# Side-chain choices in a nanobody against a DUF1499 protein

The target is a DUF1499 domain-containing protein from Hyphomonadaceae.

Target sequence: MLNMSLKTVALCCASSLLLMACATTPAPAGDWLSFATLEPGLPTNRALACDPDICLAADASRPTATYDVSAKAVAAALLKLEPSADFRTEANGDIRARYVDTTAILRFRDDVDVLIRPVTDTSAKVAIYSRSRVGLSDLGKNGARIEALEKDLVTEFAG

Starting nanobody, numbered sequentially: EVQLVESGGGLVQPGRSLTLSCAASGFTFDSSLMGWYRQAPGKQRELVAAIWLTLAYYADSVKGRFTISRDNAKNSIYLQMNSLRPEDTALYYCAKQRDRGGWVRLEGTYDYWGQGTQVTVSS

All structures and outcomes here are computed, not measured, with a model's score of the interface standing in for binding.

## CDR3 at the target's loop and strand

The first variant, Arg105→Ile in the nanobody's CDR3, gives a large predicted loss. Arg105 forms a salt bridge with target Asp86, hydrogen-bonds to the backbone of target Ser84, and lies against that serine and target Ala27. Isoleucine's side chain can make neither polar interaction, which may be why the model cannot place this variant reliably.

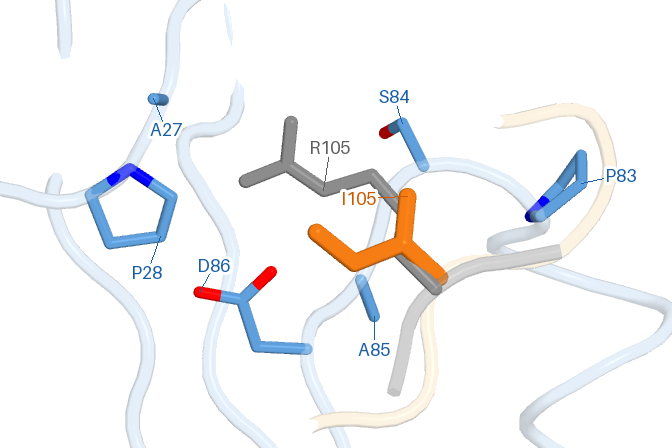
Arg105→Ile overlaid on the earlier pose near target Ser84 and Asp86, with the old side chain gray, the new one orange and target residues blue. Here and below, any dashes link polar atoms that lie close in one sampled model; some don't hold up in repeat predictions, and the text doesn't count them.

With Trp103→Asp + Val104→Tyr, the modelled interface deteriorates sharply. Binder Trp103 rests against target Trp32 and Asp86, while Val104 touches target Phe87 and shares a backbone hydrogen bond with it. The variant has no dependable pose. Charge repulsion from Asp86 and crowding by tyrosine are both plausible, but their effects cannot be separated.

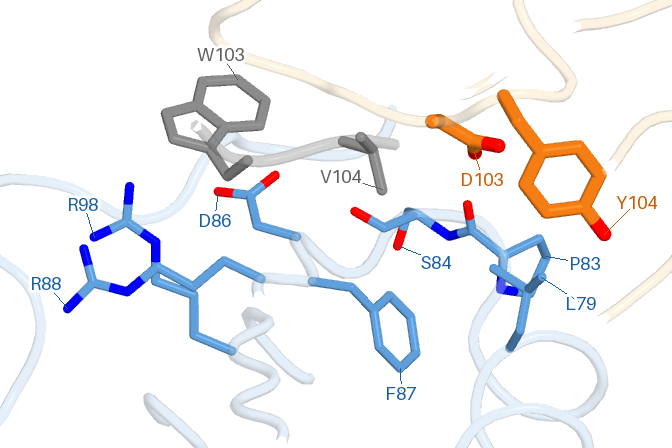
Trp103→Asp + Val104→Tyr overlaid on the earlier pose near target Asp86, Phe87 and Arg88.

## CDR2 and CDR3 along the helix and strands

Leu55→Asp, in CDR2, is far inferior by the score. The leucine lies on the target helix at Lys72, Ala75 and Ala76. Aspartate leaves the placement uncertain, probably because the nearby lysine cannot repay the cost of pressing a carboxylate against two alanines.

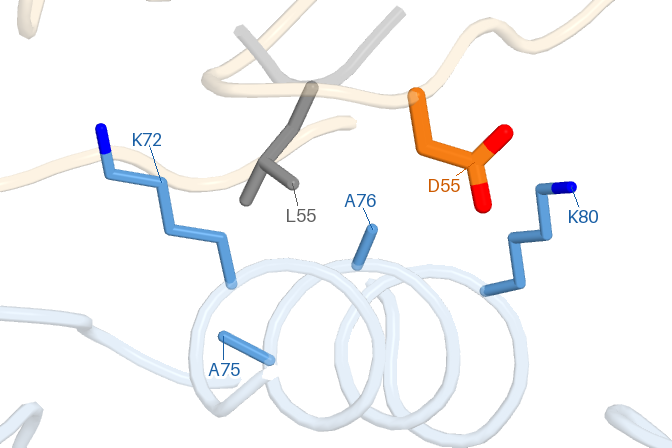
Leu55→Asp beside target Lys72, Ala75 and Ala76.

A large predicted loss follows Gly102→Ser + Leu106→Lys in CDR3. The original residues only graze the target, Gly102 at Phe87 and Arg88, and Leu106 at Leu79 and Pro83. Such light contacts do not explain why the model finds no convincing arrangement. Serine may restrict the binder loop, or lysine may bring charge into a nonpolar patch.

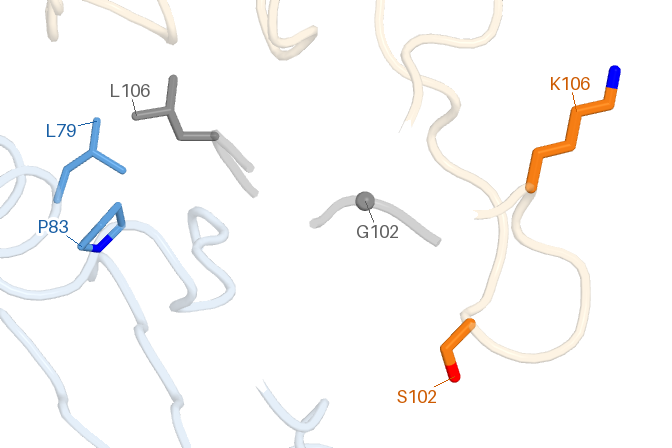
Gly102→Ser + Leu106→Lys overlaid on the earlier pose near target Leu79 and Pro83.

Back in CDR2, Trp52→Asp makes the modelled interface deteriorate severely. The tryptophan spans the target's strand residues Phe87, Arg88, Thr89 and Ile95. A short, charged side chain is unlikely to cover that surface, and no trustworthy pose emerges.

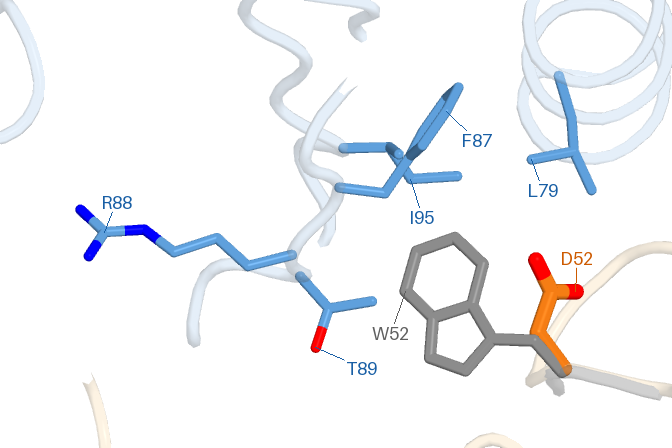
Trp52→Asp overlaid on the earlier pose near target Phe87, Arg88, Thr89 and Ile95.

Trp52→Asn is also far inferior by the score, again with no settled placement. Asparagine is about the size of aspartate but neutral, so the shared problem is probably the missing aromatic surface more than charge. The starting sequence remains the working design.

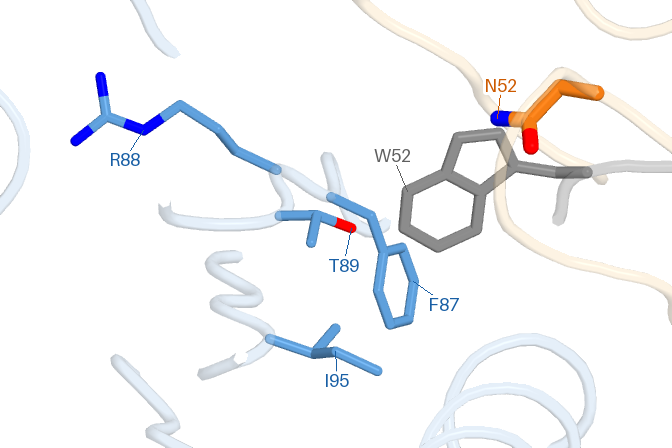
Trp52→Asn beside target Phe87, Arg88, Thr89 and Ile95.

Leu55→Ile brings a predicted gain and becomes the working design. Isoleucine stays against target Lys72 and Ala76 but gives up Ala75, so the contacts alone do not explain the gain. The two residues are isomers, and branching closer to the backbone may suit this helix surface better.

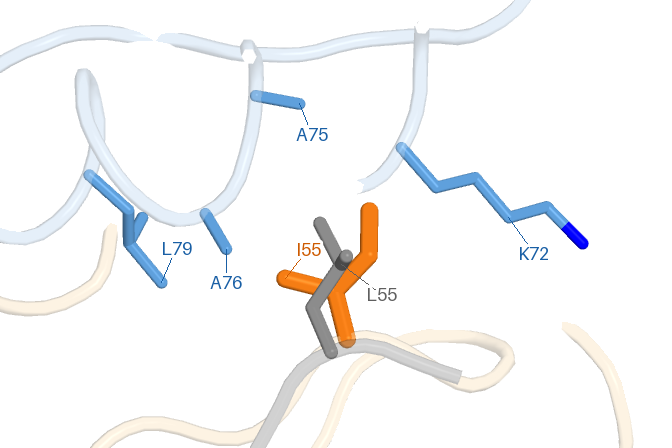
Leu55→Ile beside target Lys72, Ala75, Ala76 and Leu79.

Ile55→Val is inferior to this new working design by the score. Valine touches target Lys72 and Ala76 and recovers Ala75. It branches as isoleucine does but is a carbon smaller, so it may fill the space less well even while reaching another neighbour.

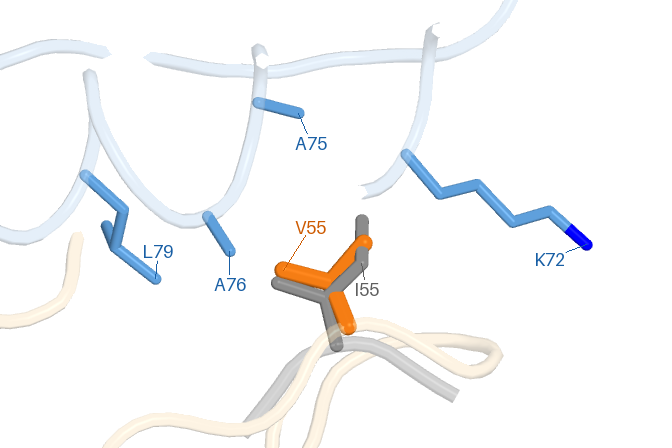
Ile55→Val beside target Lys72, Ala75, Ala76 and Leu79.

In CDR3, Gly102→Ala produces a predicted loss. Alanine brushes target Phe87 and Arg88 just as glycine does, but binder Val104 stops packing against Phe87. The added methyl group may alter the loop's shape, with the cost appearing at a nearby residue.

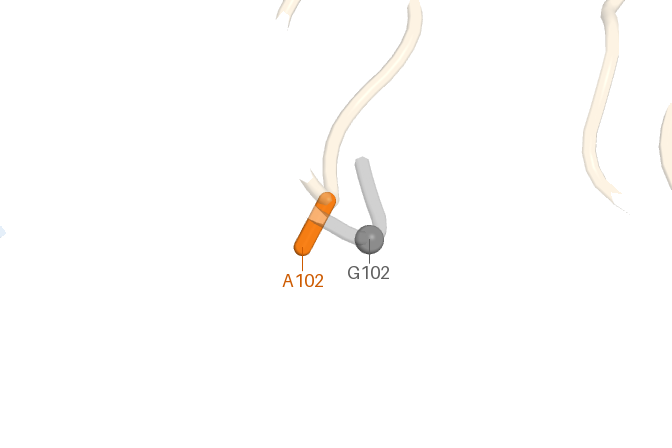
Gly102→Ala, with no target residue close enough to be drawn.

The modelled interface deteriorates greatly with Ile55→Phe. The ring keeps contact with target Ala76 but leaves Lys72 for Leu79 and Lys80, farther along the helix. This suggests that it is too bulky for the space isoleucine occupies. The working design keeps Ile55.

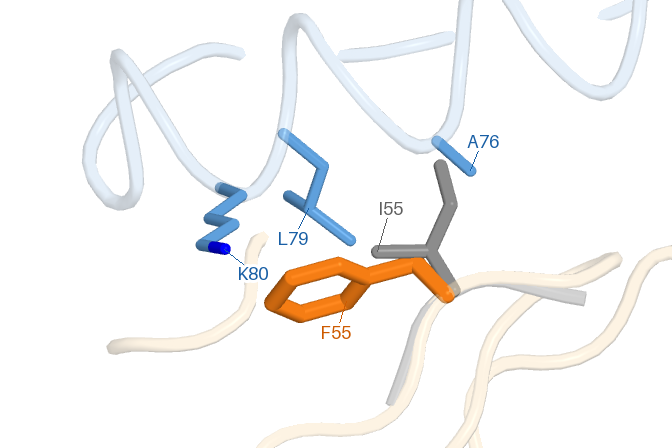
Ile55→Phe near target Ala76, Leu79 and Lys80, with the old binder overlaid on the new pose.

## CDR3 from target Leu79 to Arg98

Leu106→Phe is superior by the score and is carried forward. In the working design, the leucine sits against target Leu79 and Pro83, whereas phenylalanine meets target Leu79 and Phe87. Its ring plausibly fits the nonpolar surface between helix and strand better. Elsewhere, binder Lys63 is no longer near the like charge of target Lys80, which may help, although binder Glu107 loses a backbone hydrogen bond to Pro83.

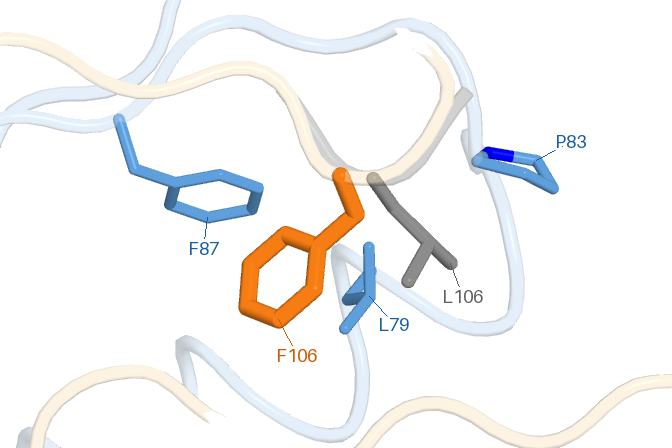
Leu106→Phe beside target Leu79, Pro83 and Phe87.

Gly102→Glu results in a predicted loss. Where glycine hardly reaches the target, glutamate lies against target Arg88 and forms a salt bridge with it. These attractive contacts do not account for the outcome. Together with the alanine variant, the result suggests that glycine's backbone freedom or small size is worth more here than an added interaction.

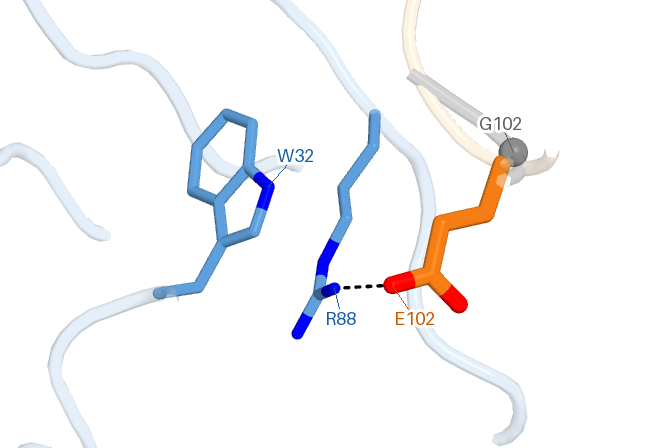
Gly102→Glu beside target Trp32 and Arg88.

With Glu107→Thr + Thr109→Pro, the modelled interface improves, and both replacements join the working design. Binder position 107 touches target Pro83 before and after, and neither residue at 109 makes a lasting target contact. The differences lie elsewhere: the backbone of binder Gly101 gains a hydrogen bond to target Arg88, and packing seen earlier returns between binder Leu53 and target Thr89, and between binder Ile55 and target Lys72. Proline may stiffen CDR3, or threonine may suit its surroundings better, but neither is tested alone.

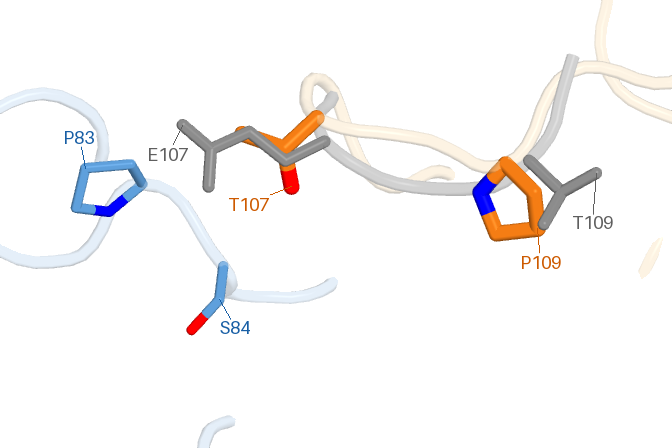
Glu107→Thr + Thr109→Pro, with target Pro83 and Ser84.

Trp103→Ser leaves the score essentially unchanged and is not adopted. By now the tryptophan covers target Asp86, Phe87, Arg88, Arg96, Ala97 and Arg98. Serine instead touches and hydrogen-bonds to target Trp32, while the binder loses its Leu53 contact with Thr89 and its Gly101 bond to Arg88. The new bond may compensate in part, but the contacts do not readily explain the tie.

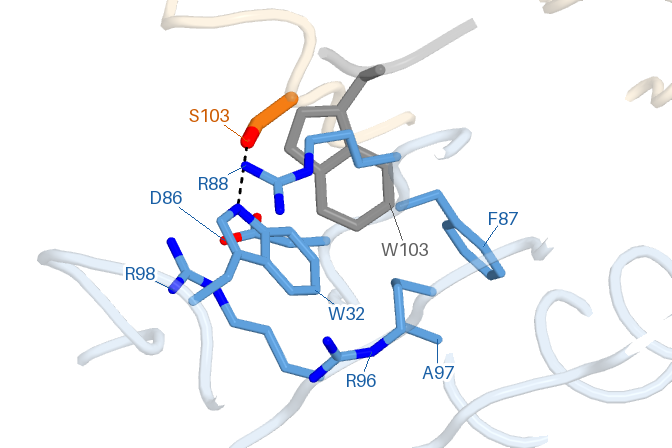
Trp103→Ser among target Trp32, Asp86, Arg88 and Arg98.

The reversal Phe106→Leu is inferior by the score. Leucine keeps target Leu79 but trades Phe87 for Pro83. Binder Leu53 also loses target Lys72 and Thr89, and binder Gly101 loses its bond to Arg88. Phenylalanine is thus preferred in both backgrounds, perhaps partly because it steadies other contacts, and it stays.

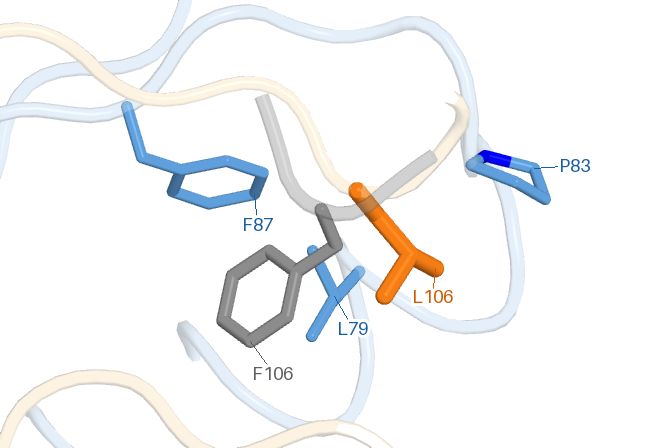
Phe106→Leu beside target Leu79, Pro83 and Phe87.

Val104→Ile gives neither a clear predicted gain nor a loss, so valine is retained. Both residues lie against target Phe87 and pair with its backbone. That hydrogen bond uses no side-chain atoms, and both β-branched residues favor an extended chain, which probably makes them interchangeable here.

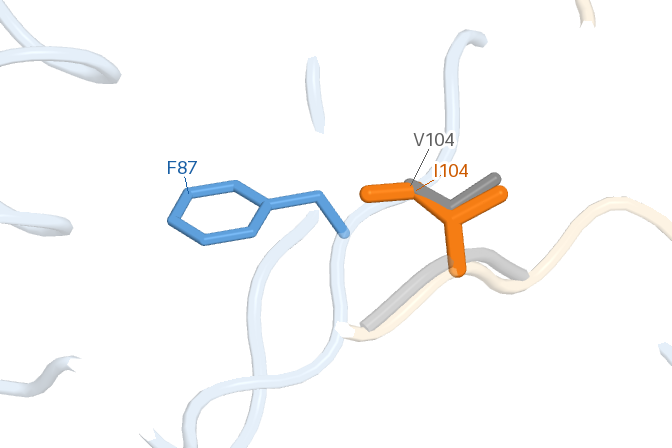
Val104→Ile beside target Phe87.

## The charges at target Lys72 and Asp86

In CDR2, Thr54→Glu scores about level with the working design and is not kept. Threonine only skims target Lys72, whereas glutamate forms a salt bridge with it. The attraction may be offset by the cost of taking both charges partly out of water and fixing two flexible side chains.

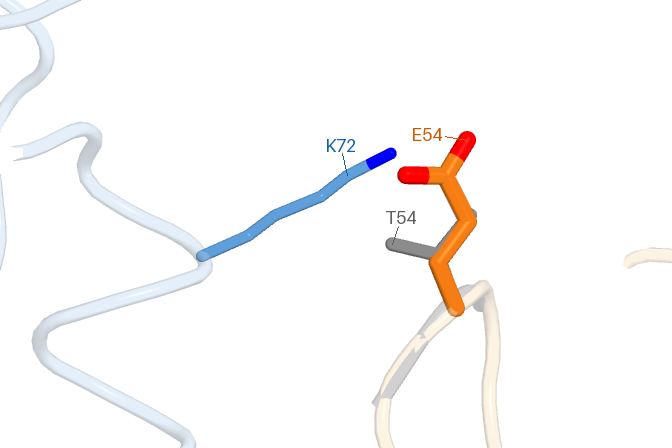
Thr54→Glu beside target Lys72.

Arg105→Gly, in CDR3, causes a large predicted loss. It removes the side chain that pairs with target Asp86 and rests against Ser84, and the model can no longer position the nanobody with confidence. As with isoleucine at this position, the missing polar interactions are the likely cause.

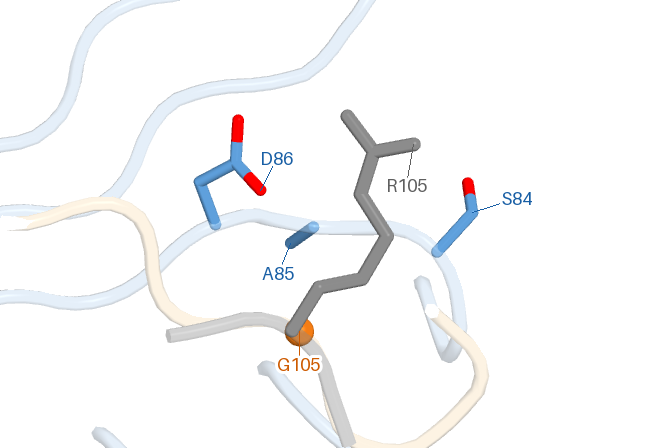
Arg105→Gly overlaid on the earlier pose near target Ser84, Ala85 and Asp86.

## The whole interface

The best design of the series carries Leu55→Ile + Leu106→Phe + Glu107→Thr + Thr109→Pro. It is far superior to the start by the score, and its interface is predicted with confidence.

Final sequence: EVQLVESGGGLVQPGRSLTLSCAASGFTFDSSLMGWYRQAPGKQRELVAAIWLTIAYYADSVKGRFTISRDNAKNSIYLQMNSLRPEDTALYYCAKQRDRGGWVRFTGPYDYWGQGTQVTVSS

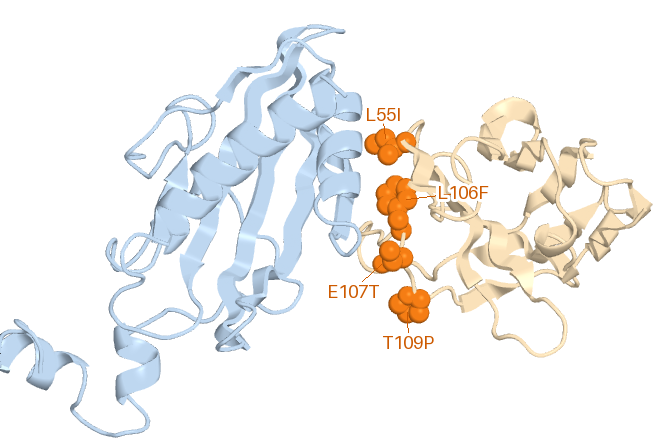
The final complex, with the target pale blue, the binder pale orange and side chains that differ from the start as orange spheres.

The predictions favor a binder that combines well-fitted nonpolar side chains with a charged anchor. In CDR2, that means the broad ring of Trp52 over the target's strands and a medium-sized aliphatic residue at 55, preferably isoleucine, against its helix. In CDR3, it means Arg105 at target Ser84 and Asp86, Phe106 between target Leu79 and Phe87, and valine or isoleucine at 104 pairing with the Phe87 backbone. Glycine is preferred at binder position 102, and Thr107 and Pro109 are favored as a pair.

Serine at 103 and glutamate at 54 are tolerated without predicted benefit. The predictions argue against small polar residues at 52, an acidic or aromatic residue at 55, a side chain at 102 even when it offers a salt bridge, and removal of the arginine at 105.